Mutations in a nanobody directed at the toxin HicA

The starting design is a 122-residue nanobody (VHH) modelled against the toxin HicA from Pseudomonadota. Its CDR1 and CDR2 loops lie across the target's strands and an adjoining loop, while CDR3 runs along a strand and reaches a helical surface. All structures and effects described here come from computation, so they are plausible predictions that no measurement has confirmed.

Target sequence: MNPEKTLIAVTSGKGVVSFSDLRRLLEGLGFRLARVSGSHHIYVHPSIPRPINIQSKGKDAKPYQVRQLRDIIKEFGLRLEE

Starting design: QVQLQESGGGLVQAGGSLRLSCAASGTIFSLSNMGWYRQAPGKERELVASILDPDSTYYADSVKGRFTISRDNAKNTVYLQMNSLKPEDTAVYYCAVQDLSTGPLYAGYDYWGQGTQVTVSS

In silico complex, binder last:
Amino acid sequence: MNPEKTLIAVTSGKGVVSFSDLRRLLEGLGFRLARVSGSHHIYVHPSIPRPINIQSKGKDAKPYQVRQLRDIIKEFGLRLEE
Amino acid sequence: QVQLQESGGGLVQAGGSLRLSCAASGTIFSLSNMGWYRQAPGKERELVASILDPDSTYYADSVKGRFTISRDNAKNTVYLQMNSLKPEDTAVYYCAVQDLSTGPLYAGYDYWGQGTQVTVSS
Repeated sequence: MNPEKTLIAVTSGKGVVSFSDLRRLLEGLGFRLARVSGSHHIYVHPSIPRPINIQSKGKDAKPYQVRQLRDIIKEFGLRLEE
Repeated sequence: QVQLQESGGGLVQAGGSLRLSCAASGTIFSLSNMGWYRQAPGKERELVASILDPDSTYYADSVKGRFTISRDNAKNTVYLQMNSLKPEDTAVYYCAVQDLSTGPLYAGYDYWGQGTQVTVSS
């Protein structure tokens, strides 16, 4: 799924979001993968005060993870980069 | 299980420098983000700087170019070098540690120090 469709799914709260799509969306929003430790993928963004921990379990992100990312996108005004 | 002890605070004239240190003891986290917060009277606690590794740091806009955060993982210690201090930097500074090996996607800090007073006189 392309990052634009993933962004719509995350911000609308509709649809299932895979971890791979979530990680692609994070990169499109300007996050950089800073560390991988086991299942943990730690992302940082220059405009966001705390890192984001994507811990994958199964194929799809849990609803609370999608909601937390939606809230971060809204709070910090994140947009897809070109 | 983690205890944080700050040191290095004090009174300094505007334009001066201080270096804060925070030693962590107890359980050592393999995946942690460490930071400094400050709280001035009547204001909310605000994040000043945080560090995951030397290439992954964050600074509040009000301190960029003046403050430098670093960490020494062998000593479980985080430092804040504060240069070109201004009276508005006056606050209690708190060390904080976020355990990234557990918890939600975007978590707050799990452990806090007791704070050290920094006072910048004009």

Residues are numbered sequentially along each chain, without an antibody numbering scheme. Binder Leu31 and Leu100 both touch target Ile42, and binder Asn33, Leu47, Ser50 and Tyr58 meet the target loop from Ile48 to Pro51. Binder Leu105 pairs its backbone with that of target Asn53 and sets its side chain between strand and helix, while binder Tyr106, Ala107 and Tyr109 gather around target Arg50. Each mutant is made from, and compared with, the best design so far, called the working design.

Mutating leucine 31 to isoleucine and leucine 100 to alanine is expected to reduce affinity greatly. Leu31 had covered target Arg35, Ser37, His40 and Ile42, and Leu100 had rested on target Ile42 and Pro51. The mutant cannot be placed reliably, so loss of nonpolar cover over Ile42 is only an inference.

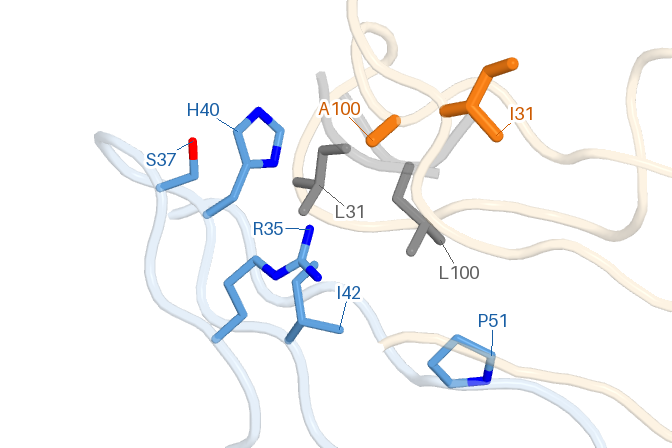
Leucine 31 to isoleucine and leucine 100 to alanine, overlaid on the earlier pose near target Arg35, His40, Ile42 and Pro51, with old side chains gray, new ones orange and target residues blue. Throughout, dashed lines are the polar contacts of just the one model drawn; the text counts only contacts that most of the models share.

With leucine 31 to alanine and leucine 105 to alanine, predicted binding is reduced. Leu105 had fitted against target Ile52, Ile54, Gln65 and Gln68. A methyl group probably fills neither leucine's site, but the mutant's placement is uncertain and the two effects cannot be separated.

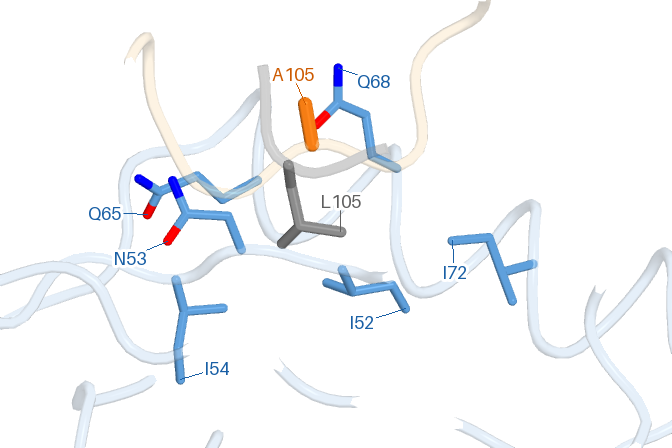
Leucine 105 to alanine, beside target Ile52, Asn53, Ile54, Gln65 and Gln68.

Changing tyrosine 109 to phenylalanine is expected to enhance affinity, and this mutant becomes the working design. Both rings lie against target Arg50. The hydroxyl therefore appears dispensable, although the contacts do not show why removing it helps.

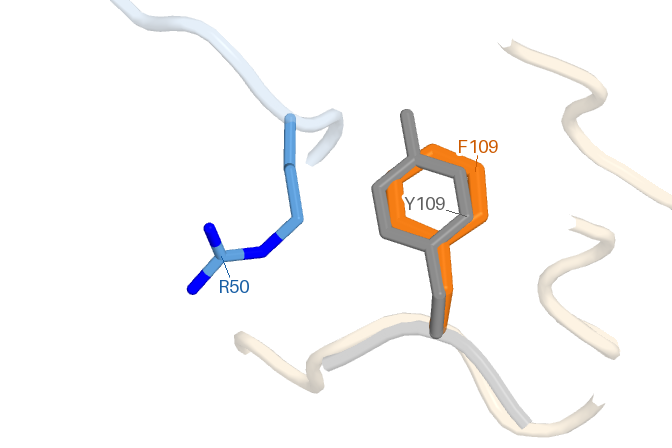
Tyrosine 109 to phenylalanine, beside target Arg50.

The mutant combining leucine 52 to valine with tyrosine 106 to glutamate underperforms in silico. Leu52 had contacted target Arg35 and Ile42, whereas Val52 meets Pro51. Tyr106 had lain against target Ile48, Arg50 and Ile72, but Glu106 only grazes Gln68, and binder Ala107 and Phe109 also lose Arg50. A carboxylate may be a poor substitute for a ring on this partly nonpolar patch, even with an arginine nearby.

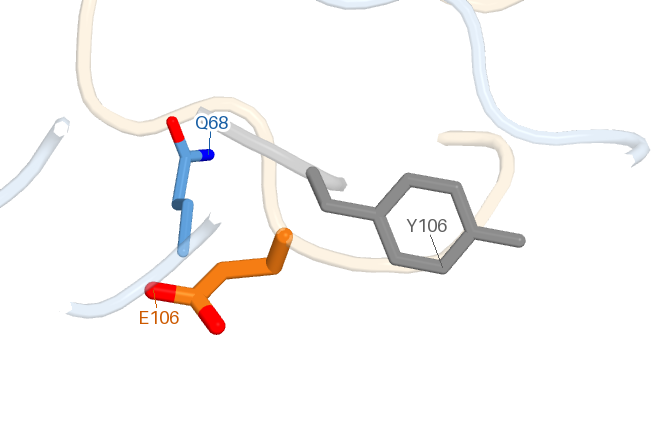
Tyrosine 106 to glutamate near target Gln68, with the earlier binder overlaid on the new pose.

When glycine 103 to aspartate is paired with proline 104 to serine, predicted binding is improved, and both mutations are kept. Gly103 had no stable contact, and Pro104 only brushed target Gln68. Asp103 now hydrogen-bonds to target Gln55 and, through its backbone, to Tyr64 and Gln65, while Ser104 bonds to Gln68. Binder Thr102 gains a backbone bond to target Asn53 and Leu105 reaches target Leu69, though Leu100 leaves Pro51. The polar pair seems to suit this glutamine-rich surface.

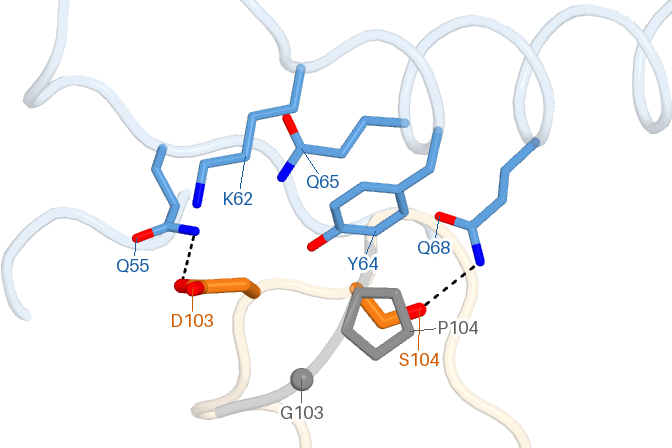
Glycine 103 to aspartate and proline 104 to serine near target Gln55, Tyr64, Gln65 and Gln68, with the earlier binder overlaid on the new pose.

Together, asparagine 33 to phenylalanine, threonine 102 to aspartate and alanine 107 to proline are expected to reduce affinity sharply. Phe33 adds target Arg50 to the existing Pro51 contact, and positions 102 and 107 keep their backbone bonds. Binder Ser50 gains a bond to target Pro49, but Leu31 loses target His40 and Asp103 loses Tyr64. These modest shifts do not explain so large a drop.

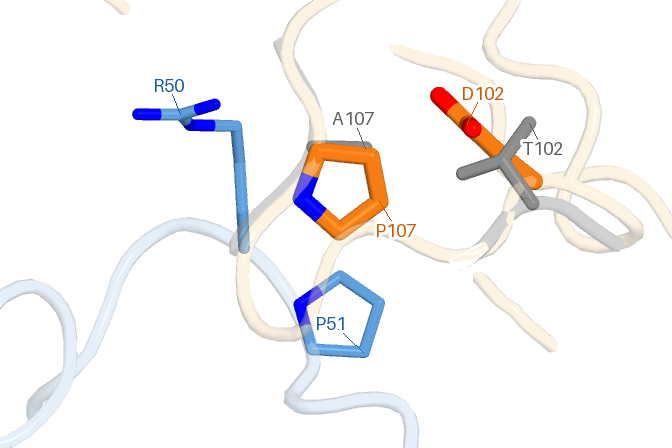
Threonine 102 to aspartate and alanine 107 to proline, with target Arg50 and Pro51.

A mutant carrying asparagine 33 to phenylalanine and leucine 100 to phenylalanine underperforms in silico by a wide margin. Phe33 again meets target Arg50 and Pro51. Phe100 touches target Ile42, Pro51 and Asn53 but lacks the leucine's backbone bond to Asn53, and bonds from binder Ser101 and Asp103 to target His40, Gln55 and Tyr64 disappear. Two new rings beside Pro51 may displace CDR3.

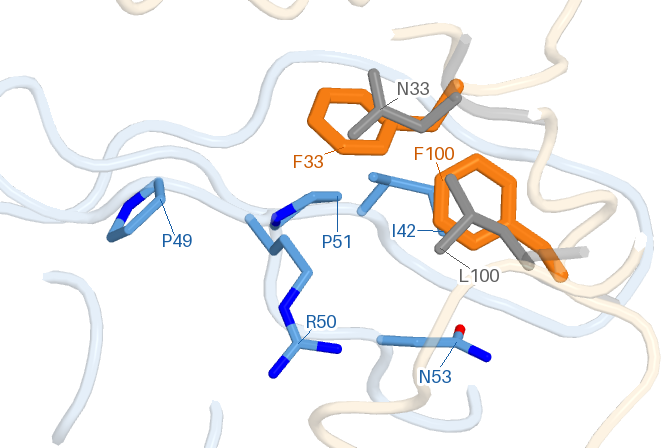
Leucine 100 to phenylalanine and asparagine 33 to phenylalanine, near target Ile42, Arg50, Pro51 and Asn53.

After mutation of asparagine 33 to glutamine and alanine 107 to glycine, predicted binding is reduced. Gln33 still touches target Pro51, and Gly107 keeps the backbone bond to target Arg50. Binder Ser101 loses target His40, while Ser50 and Leu100 gain contacts with the target loop. The contacts give no clear cause, though glycine could make CDR3 more flexible.

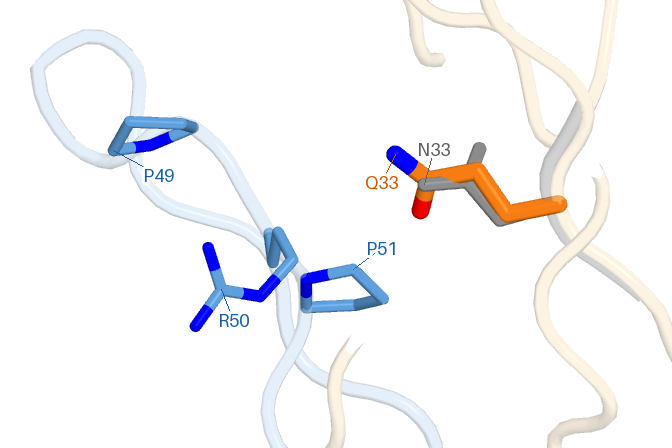
Asparagine 33 to glutamine, beside target Pro49, Arg50 and Pro51.

The combination of proline 54 to alanine, aspartate 55 to glutamate and alanine 107 to proline outperforms the working design in silico and replaces it. Position 54 has no lasting target contact before or after, and positions 55 and 107 retain their backbone bonds to target Arg32 and Arg50, respectively. Binder Ser104 gains a backbone bond to target Asn53. Proline may steady CDR3 in its bound shape, but its contribution is not isolated.

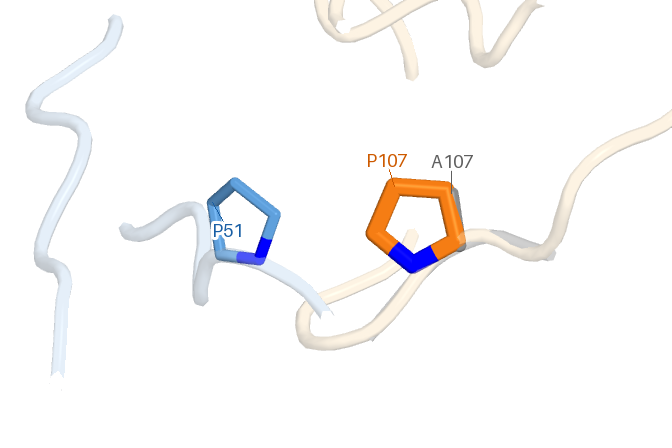
Alanine 107 to proline, beside target Pro51.

Mutating leucine 100 to lysine and serine 101 to threonine is expected to reduce affinity. Leu100 had rested on target Ile42 and Ser101 had skimmed His40, but neither replacement holds a contact. Binder Leu31 also loses both of those target residues, and Thr102 loses target Asn53. Despite some gains elsewhere, a charged side chain seems ill suited to the nonpolar surface at Ile42.

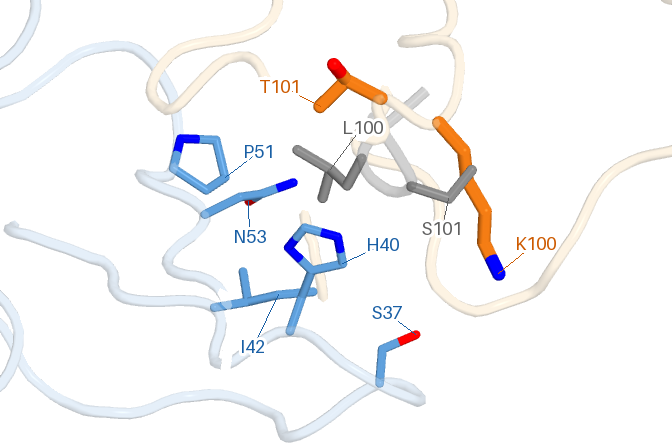
Leucine 100 to lysine and serine 101 to threonine, near target His40, Ile42, Pro51 and Asn53.

With leucine 31 to tyrosine and glycine 108 to leucine, the design underperforms in silico. Tyr31 retains target Ser37 but gives up Arg35, His40 and Ile42, suggesting that the ring does not fit where leucine did. Position 108 remains at the fringe of target Arg50, and binder Asp103 loses its bond to target Tyr64.

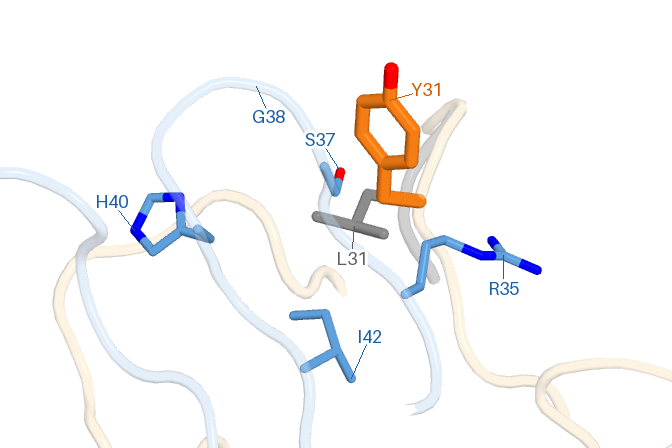
Leucine 31 to tyrosine, beside target Arg35, Ser37, His40 and Ile42.

For leucine 100 to phenylalanine alone, predicted binding is reduced. The ring keeps target Ile42 and adds Pro51 and Asn53, and the residue gains a backbone bond to target His40. The added contacts do not account for the result, which may reflect a poorer fit for a rigid, bulky side chain.

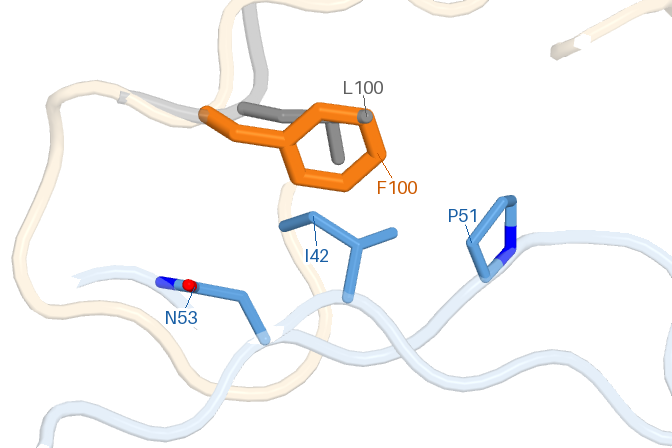
Leucine 100 to phenylalanine, beside target Ile42, Pro51 and Asn53.

Introducing tyrosine 58 to arginine, leucine 105 to tyrosine and glycine 108 to leucine is expected to reduce affinity substantially. Arg58 trades the tyrosine's contact with target Pro49 for bonds to the backbone of His45, Pro46 and Ile48, and Leu108 makes no stable contact. Tyr105 only grazes target Arg50 and Gln68, losing both the leucine's nonpolar site and its backbone pairing with Asn53. Tyrosine is probably too large for that site, and new polar contacts, including a salt bridge from binder Asp110 to target Arg50, do not compensate.

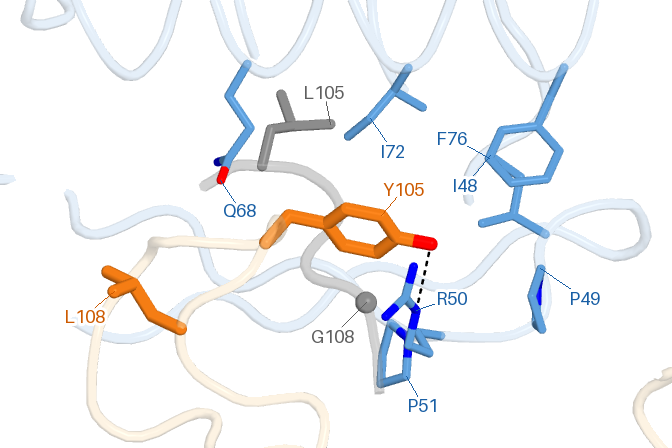
Leucine 105 to tyrosine and glycine 108 to leucine near target Arg50, Gln68 and Ile72, with the earlier binder overlaid on the new pose.

The mutant with leucine 105 to methionine, tyrosine 106 to tryptophan and proline 107 to valine underperforms markedly in silico. Met105 and Val107 reproduce their predecessors' contacts. Trp106 reaches further, to target Ile52 and Phe76, but lacks the tyrosine's backbone bond to Arg50, and binder Asp103 loses its bond to target Gln65. Strain in the loop is possible, but the contacts leave the size of the loss unexplained.

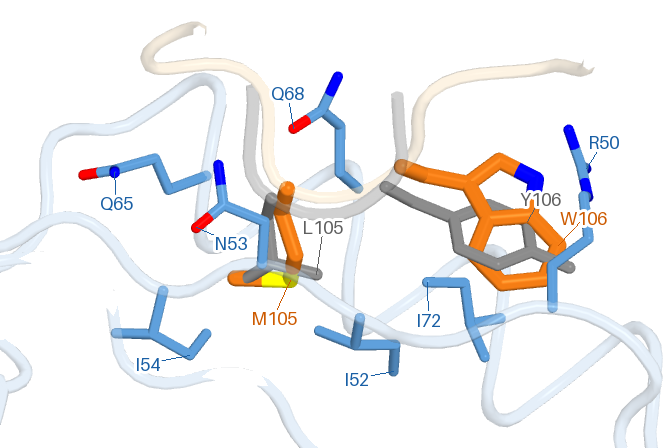
Leucine 105 to methionine and tyrosine 106 to tryptophan, near target Arg50, Ile52, Ile54, Gln68 and Ile72.

On changing asparagine 33 to alanine, threonine 102 to leucine and serine 104 to asparagine, predicted binding is greatly reduced. Ala33 no longer reaches target Pro51. Leu102 keeps its backbone bond to target Asn53, whereas Asn104 loses its own and retains only Gln68. Both mutants that replace Thr102 fare very poorly, which hints at a role for its side chain, although each carries other mutations.

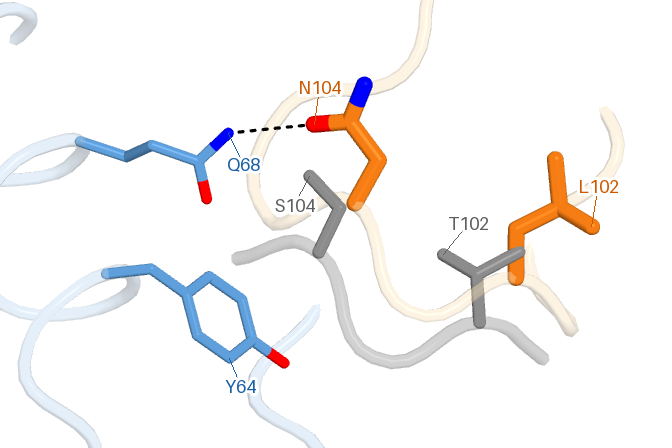
Serine 104 to asparagine and threonine 102 to leucine, with target Tyr64 and Gln68.

Pairing asparagine 33 to phenylalanine with glutamine 98 to glycine is expected to enhance affinity, and both mutations are carried forward. Phe33 covers target Arg50 as well as Pro51, while Gly98 gives up the glutamine's contact with Arg50. Binder Ser56, Tyr58 and Pro107 gain contacts with target Val44, Ser47 and Asn53, respectively. The earlier Phe33 mutants retained Gln98, so glycine may make room for the ring, but their other mutations could equally explain the difference.

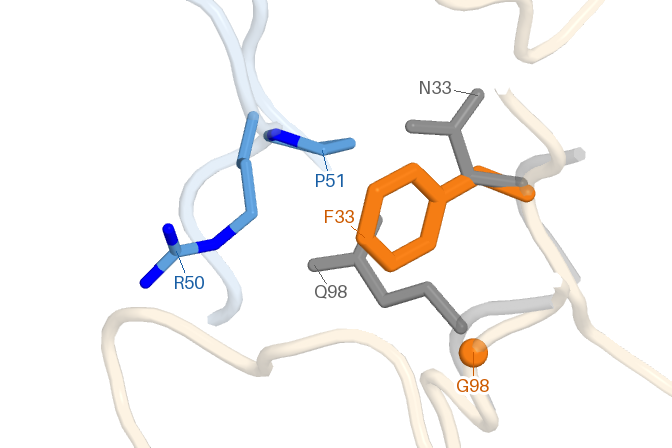
Asparagine 33 to phenylalanine and glutamine 98 to glycine, beside target Arg50 and Pro51.

This mutant is the best design overall, and its predicted binding is greatly improved over the start. It carries Phe33, Ala54, Glu55, Gly98, Asp103, Ser104, Pro107 and Phe109, and its interface is modelled with confidence.

Final design: QVQLQESGGGLVQAGGSLRLSCAASGTIFSLSFMGWYRQAPGKERELVASILDAESTYYADSVKGRFTISRDNAKNTVYLQMNSLKPEDTAVYYCAVGDLSTDSLYPGFDYWGQGTQVTVSS

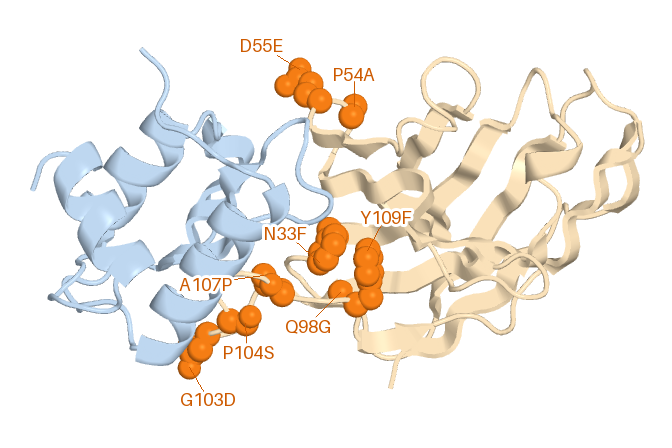
The final complex, with the target pale blue, the binder pale orange and side chains that differ from the start as orange spheres.

Against HicA, the predictions favor leucine at binder positions 31, 52 and 100, around target Ile42, and at 105, where the side chain lies among target Ile52, Ile54 and Leu69 and the backbone pairs with Asn53. They favor aromatic rings along the target loop from Ile48 to Pro51, supplied by binder Tyr58, Tyr106, Phe109 and, in company with Gly98, Phe33. Compact polar residues at binder positions 102 to 104 suit target Asn53 and the neighboring helix, and proline at 107 preserves the backbone bond to target Arg50.

The predictions disfavor shrinking the leucines or exchanging them for rings, placing lysine at 100 or glutamate at 106, and replacing Thr102, although most of this evidence comes from combined mutations. Extra contacts from a larger side chain are not enough in themselves, and the favored designs largely keep the backbone hydrogen bonds of CDR3.